# A nanobody on the D-alanyl carrier protein: reading the interface residue by residue

The target is the D-alanyl carrier protein from Bacillota, a small helical protein that carries activated D-alanine for the modification of teichoic acids.

Target sequence: MREKILDILCQVCGSEEIRENPDVELYETGLLDSFGTVQLLVAIEEELHMAIPISEIDREMWATPHKIIKFIEERR

The binder is a nanobody, numbered here sequentially along the chain.

Starting design: QVQLVETGGGLVQAGGSLRLSCAASGNFESIDIQGWYRQAPGKQRELVAAIDSDDGTRYADSVQGRFTISRDNAKNAVYLQMNSLTPEDTAVYFCNAFDDDSAEGRFLELYWGQGTQVTVSS

## The site

The structures and the binding outcomes below are all computed, not measured, so experiments could tell a different story.

The nanobody sits on a largely nonpolar helical surface of the target, bordered by charged residues. In CDR1, Asp32 hydrogen-bonds to the target's Ser34, and Ile33 lies against Ser34, Phe35 and Val38. In CDR2, Ala50, Asp52 and Arg58 all touch Phe35, and Arg58 also forms a salt bridge with Asp33. CDR3 supplies two aromatic residues: Phe98 meets Thr37, Val38 and Leu41, while Phe107 contacts Thr37, Ile54, Ile57 and Trp62 and shares a backbone-backbone hydrogen bond with Ile57. Gly105 makes a similar backbone bond with Arg59. Framework residues cover the far side, where Tyr37 and Trp112 rest on Val42, Leu47 on Gln39, and Gln44 and Arg45 on Glu46.

## Phe35, Ser34 and the Arg59 edge

The first variant carries G56N/D100E. Gly56, in CDR2, only grazes the target's Phe35, and Asp100, in CDR3, comes just within reach of Ser34 and Arg59. If both mutations are made, the binder is predicted to bind the target better, and the pair becomes the working design. Asn56 now rests against Phe35, while Glu100 hydrogen-bonds to Ser34 and forms a salt bridge with Arg59. The longer acidic side chain probably suits the basic Arg59, but the two mutations arrive together and the gain can't be divided between them.

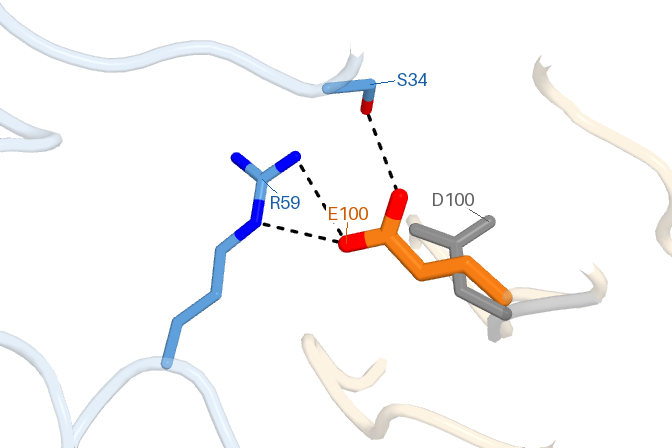
Close-up of D100E with the target's Ser34 and Arg59; the old side chain is gray, the new one orange and the target's residues blue. In every panel, a dashed line is a polar contact in that particular model; a bond that most other predictions lack is treated as absent in the text.

The next variant is D52T, also in CDR2, where Asp52 lies against the target's Phe35. With D52T in place, predicted binding falls, and Asp52 stays. Thr52 still touches Phe35. Elsewhere, Ile33 loses Val38 while the binder's Leu110 gains it, a near-even trade that does not explain the drop.

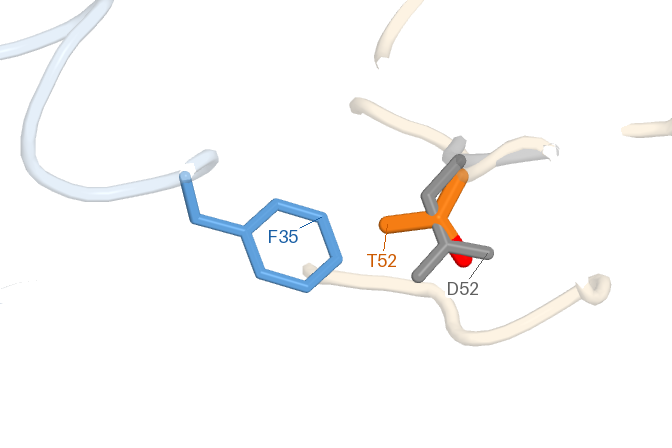
Close-up of D52T beside the target's Phe35.

L108H moves to the later part of CDR3, where Leu108 skims the target's Ile54 and Ser55. For binding to the target, L108H is predicted to be inconsequential, and the working design is unchanged. His108 makes the same marginal approach, so there is probably too little contact here for the swap from a nonpolar to a polar ring to matter.

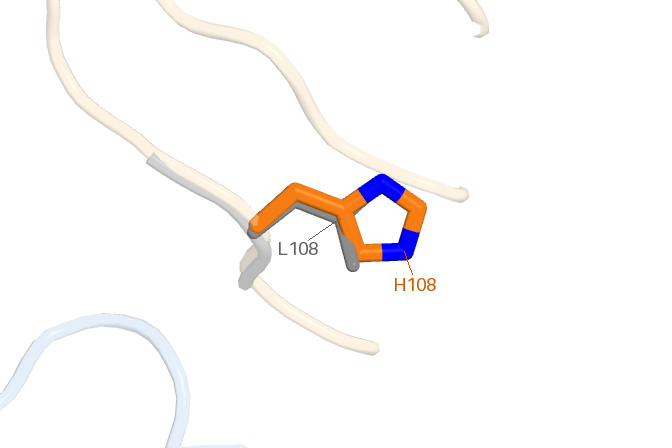
Close-up of L108H, where no target residue is close enough to be drawn.

## CDR3 from Arg59 to the helix face

E100R/F107N changes two CDR3 positions at once: Glu100, bonded to the target's Ser34 and Arg59, and Phe107, set among Thr37, Ile54, Ile57 and Trp62. The predicted effect on the binder's hold on the target is a much looser one, and the variant is dropped. Arg100 finds no steady partner, and Asn107 merely brushes Ser55. The bond between Gly105 and Arg59 also goes, as does Phe98's contact with Leu41. Placing a positive charge near Arg59 and replacing a large aromatic ring with a small polar group are both plausible causes, but this variant can't separate them.

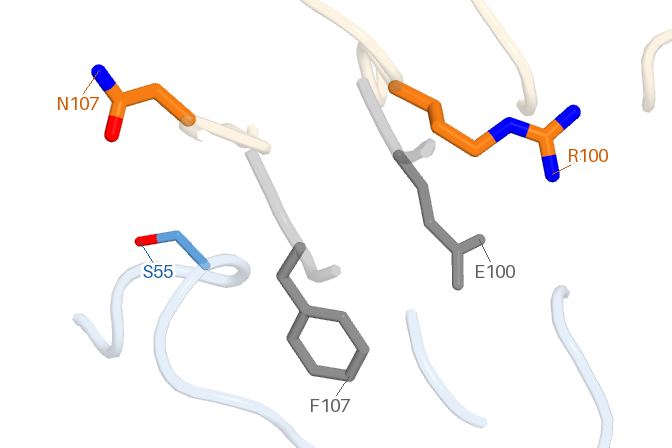
Close-up of E100R/F107N, the old binder laid onto the new pose, with the target's Ser55.

I33Y/E100K pairs CDR1 with CDR3. Ile33 covers the target's Ser34, Phe35 and Val38, and Glu100 holds Ser34 and Arg59. The I33Y/E100K variant, modelled in complex with the target, is seemingly a weaker binder, and it is not carried forward. Tyr33 keeps all three of the old contacts, whereas Lys100 is left with a glancing touch on Ser34. The lost salt bridge may well contribute, since lysine and Arg59 carry like charges, though I33Y can't be cleared.

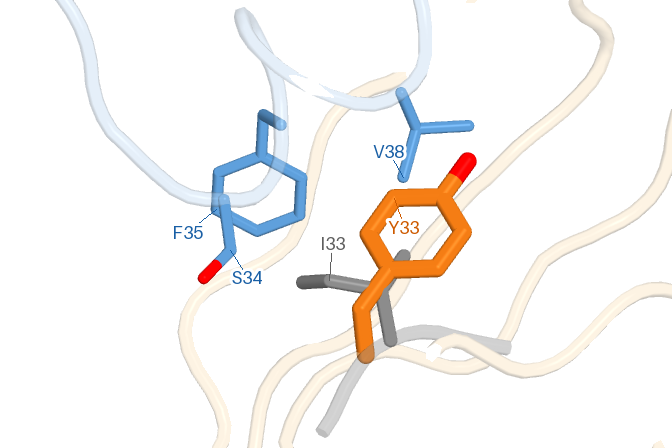
Close-up of I33Y with the target's Ser34, Phe35 and Val38.

A50Y/F98N acts on the middle of the interface. Ala50 sits against the target's Phe35, and Phe98 against Thr37, Val38 and Leu41. If both mutations are made, the binder is predicted to bind the target far worse, so Ala50 and Phe98 remain. The model does not settle on a reliable arrangement for this variant, which leaves no new contacts to interpret. Asparagine is a poor chemical match for the nonpolar Val38 and Leu41, but the share owed to each mutation is unknown.

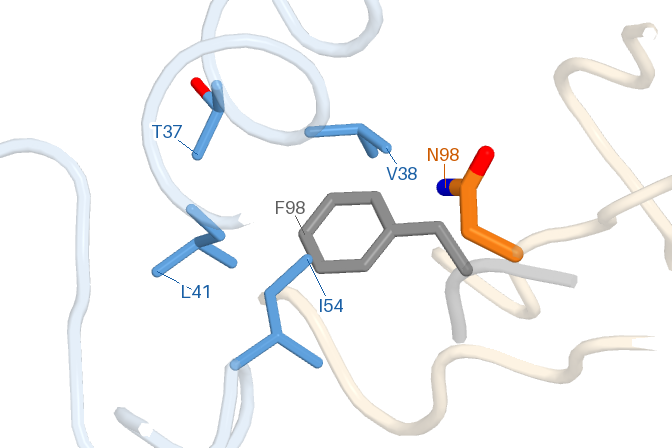
Close-up of F98N with the target's Thr37, Val38, Leu41 and Ile54.

## The CDR1 tip and the outer turn of CDR3

D32N/L108F joins Asp32, hydrogen-bonded to the target's Ser34, with Leu108, at the margin near Ile54 and Ser55. With D32N/L108F in place, predicted binding rises, and this becomes the working design. Asn32 keeps the bond to Ser34, and Phe108 stays as peripheral as leucine was. Around them, Phe107 exchanges Trp62 for Arg59, Leu110 reaches Val38, and the salt bridge from Glu100 to Arg59 is absent from this model. These mixed shifts do not account for the gain; removing a negative charge close to the target's own Asp33 may help.

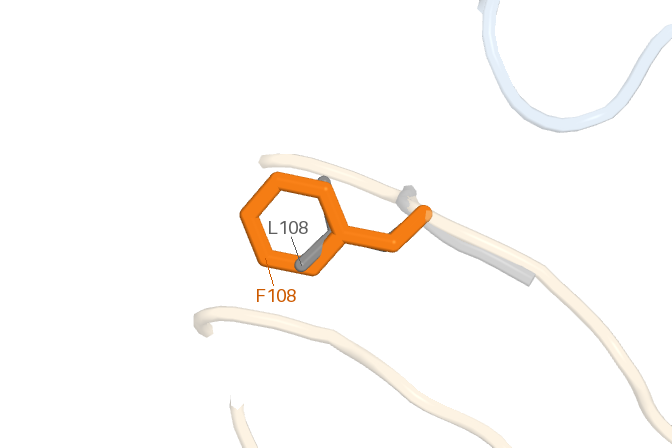
Close-up of L108F, where no target residue is close enough to be drawn.

S102L changes a CDR3 residue that lies at the fringe of the target's Ser34 and Arg59. For binding to the target, S102L is predicted to be beneficial, and Leu102 joins the working design. Yet Leu102 touches the same two residues just as lightly, and Phe107 no longer reaches Arg59. The contacts therefore offer no clear reason, although a larger nonpolar side chain might shield a little more surface from water.

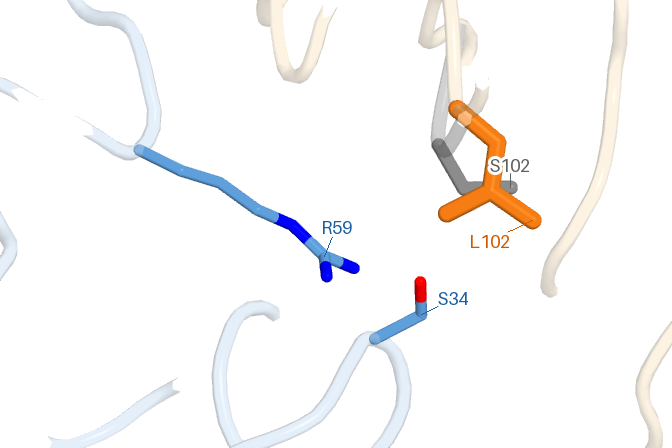
Close-up of S102L with the target's Ser34 and Arg59.

I33V/E104R trims Ile33, which covers the target's Ser34, Phe35 and Val38, and reverses the charge at Glu104, a CDR3 residue without a steady target contact. The predicted effect on the binder's hold is neither tighter nor looser, and the working design stands. Val33 keeps all three contacts, as expected from a similar nonpolar side chain, and Arg104 remains as unengaged as the glutamate was.

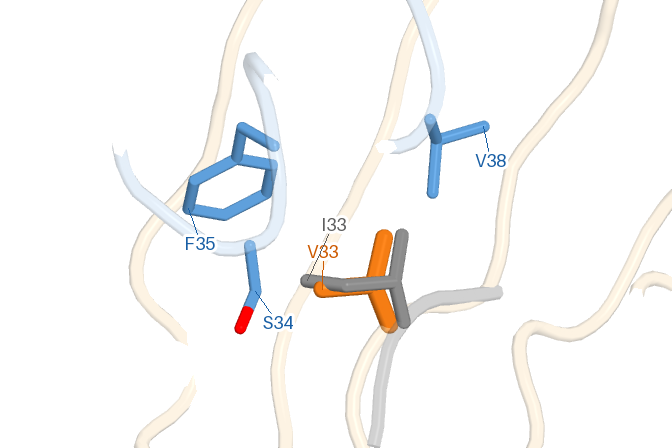
Close-up of I33V with the target's Ser34, Phe35 and Val38.

## The patch formed by Thr37, Ile54 and Ile57

F107P alters Phe107 alone. In the working design this residue contacts the target's Thr37, Ile54, Ile57 and Asp58 and keeps its backbone bond with Ile57. The F107P variant, modelled in complex with the target, is seemingly a far weaker binder, and Phe107 is retained. Pro107 meets only Ser55. Phe108 partly steps in, touching Thr37 and bonding to Ile57 through its backbone, and Leu102 now leans on Arg59. Even so, the bonds from Asn32 to Ser34 and from Gly105 to Arg59 disappear, along with the contact between Phe98 and Leu41. Proline probably offers too little surface to replace the aromatic ring.

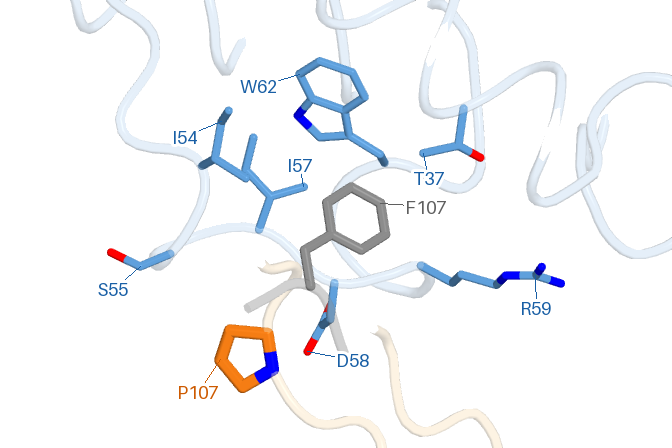
Close-up of F107P with the target's Thr37, Ile54, Ser55, Ile57, Asp58, Arg59 and Trp62.

I51L/L102V makes two conservative swaps. Ile51, in CDR2, just reaches the target's Phe35, and Leu102 sits at the edge of Ser34 and Arg59. If both are made, the binder is predicted to bind the target about equally well, and neither is adopted. Leu51 and Val102 keep the same slight contacts, while Gln44 gains Glu47 and Phe107 regains Arg59. Nonpolar side chains of similar size seem interchangeable at these two positions.

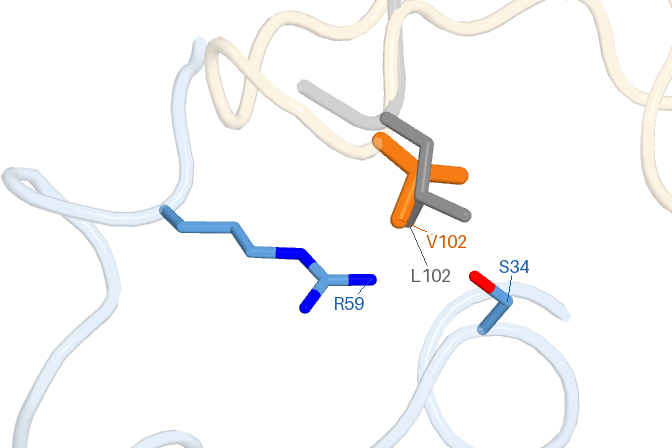
Close-up of L102V with the target's Ser34 and Arg59.

F107G returns to Phe107 and its contacts with Thr37, Ile54, Ile57 and Asp58, this time removing the side chain altogether. With F107G in place, predicted binding falls steeply, and the mutation is rejected. Gly107 retains only faint touches on Ser55 and Ile57. Phe108 again moves toward Thr37 and Ile57, and the same Asn32, Gly105 and Phe98 contacts are lost. The likely reason is the missing aromatic surface, which the neighboring phenylalanine does not make good.

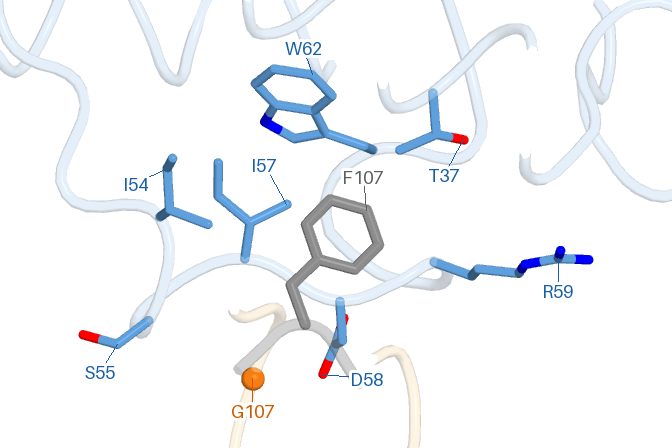
Close-up of F107G with the target's Thr37, Ile54, Ser55, Ile57, Asp58, Arg59 and Trp62.

## The helix face and its CDR1 and CDR2 border

F98M/L102G replaces Phe98, which covers the target's Thr37, Val38 and Leu41, and cuts back Leu102 at the Ser34 and Arg59 fringe. For binding to the target, the pair is predicted to be severely harmful, so both residues stay. Met98 shifts to Ser34, Val38 and Ile54, and Gly102 touches nothing steadily. Arg45 gains salt bridges with Glu45 and Glu46, but Asn32 loses Ser34 and Phe107 loses its backbone bond with Ile57. Methionine is nonpolar yet lacks a flat ring, which may be why it does not stand in for phenylalanine; L102G could also contribute.

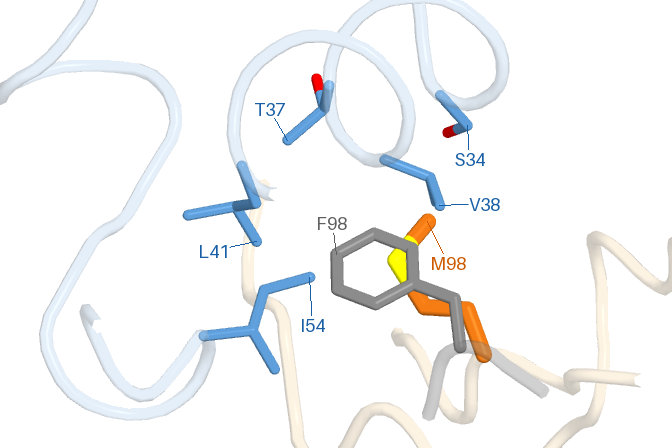
Close-up of F98M with the target's Ser34, Thr37, Val38, Leu41 and Ile54.

N32S/F107L shortens Asn32, bonded to the target's Ser34, and swaps Phe107, at Thr37, Ile54, Ile57 and Asp58, for a smaller nonpolar residue. The predicted effect on the binder's hold is a much looser one, and the working design is kept. Ser32 only skirts Ser34, and Leu107 holds on to Ile57 alone. Both changes cost contacts, and leucine's lack of an aromatic ring is a reasonable suspect, though not an isolated one.

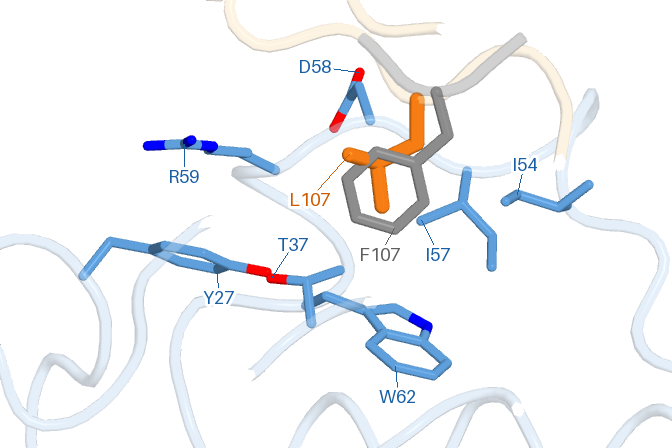
Close-up of F107L with the target's Tyr27, Thr37, Ile54, Ile57, Asp58, Arg59 and Trp62.

I33Y/A50Y puts two large aromatic residues beside the target's Phe35, where Ile33 also covers Ser34 and Val38 and Ala50 makes a compact contact. The I33Y/A50Y variant, modelled in complex with the target, is seemingly a far weaker binder, and it goes no further. Both tyrosines still touch Phe35, but Tyr33 loses Val38, Asn56 loses Phe35, Asn32 loses Ser34 and Phe98 loses Leu41. Crowding by the added bulk is a plausible explanation.

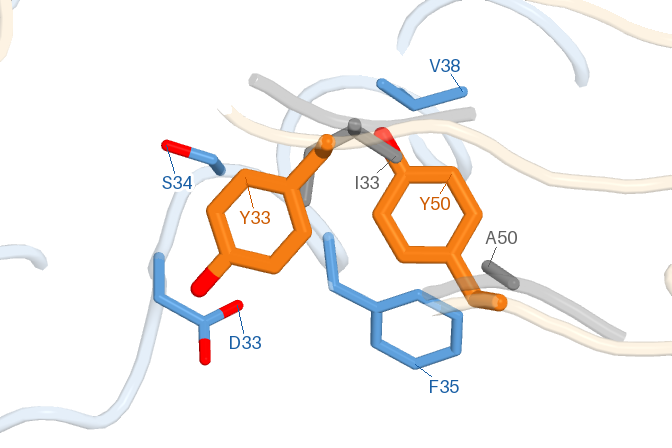
Close-up of I33Y/A50Y with the target's Asp33, Ser34, Phe35 and Val38.

F108L restores leucine at the margin near the target's Ile54 and Ser55. If it is made, the binder is predicted to bind the target about equally well, and Phe108 stays. Leu108 is just as peripheral, and only Leu110's contact with Val38 is lost. Since this position seems indifferent to the swap, more of the earlier gain from D32N/L108F may belong to D32N, although that mutation is never tested alone.

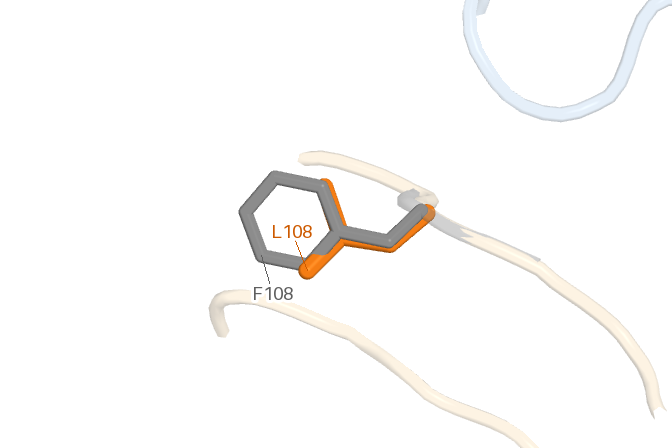
Close-up of F108L, where no target residue is close enough to be drawn.

## The final design

The best design overall is the one that took up S102L. It differs from the start by D32N, G56N, D100E, S102L and L108F, and it is predicted to bind far better than the starting design.

Final design: QVQLVETGGGLVQAGGSLRLSCAASGNFESINIQGWYRQAPGKQRELVAAIDSDDNTRYADSVQGRFTISRDNAKNAVYLQMNSLTPEDTAVYFCNAFDEDLAEGRFFELYWGQGTQVTVSS

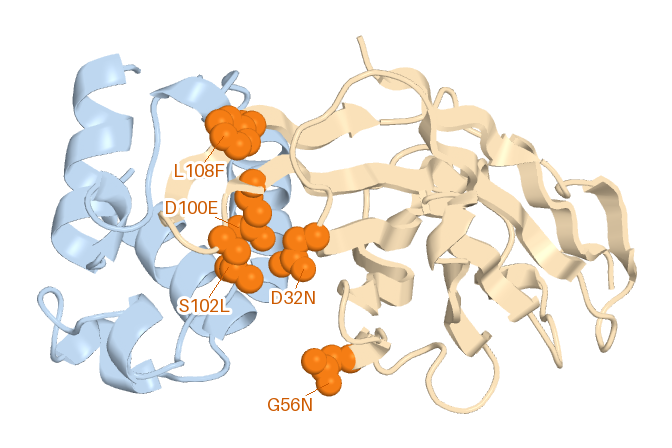
The whole final complex, target pale blue and binder pale orange, with the side chains that differ from the start shown as orange spheres.

## What this target wants from a binder

The predictions favor a nonpolar, aromatic core with well-placed polar contacts at its rim. Position 107 is the clearest case: phenylalanine fits the patch of Thr37, Ile54 and Ile57, and proline or glycine alone is enough to undo much of the predicted binding. Asparagine and leucine also do badly there, though alongside other changes. Phenylalanine is likewise favored at 98, against Val38 and Leu41; asparagine and methionine both fail in pairs.

Around Phe35, the favored residues are compact. Isoleucine or valine serves at 33 and alanine at 50, while tyrosine at either position appears only in losing pairs. Aspartate is preferred to threonine at 52, for reasons the contacts leave open. Asparagine at 56 adds a contact with Phe35, but its own contribution is untested.

At the polar rim, asparagine at 32 can bond to Ser34, and glutamate at 100 can reach both Ser34 and Arg59. Arginine and lysine at 100 are best avoided, with the caution that each was tried beside another mutation. Leucine or valine suits 102, whereas glycine there is suspect but not isolated. Positions 51, 104 and 108 tolerate the swaps tried, so they offer room for changes made for other reasons. The salt bridge from Arg58 to Asp33 and the framework contacts with Gln39, Val42 and Glu46 persist in the final model, but none of those binder residues was varied, so their importance remains an open question.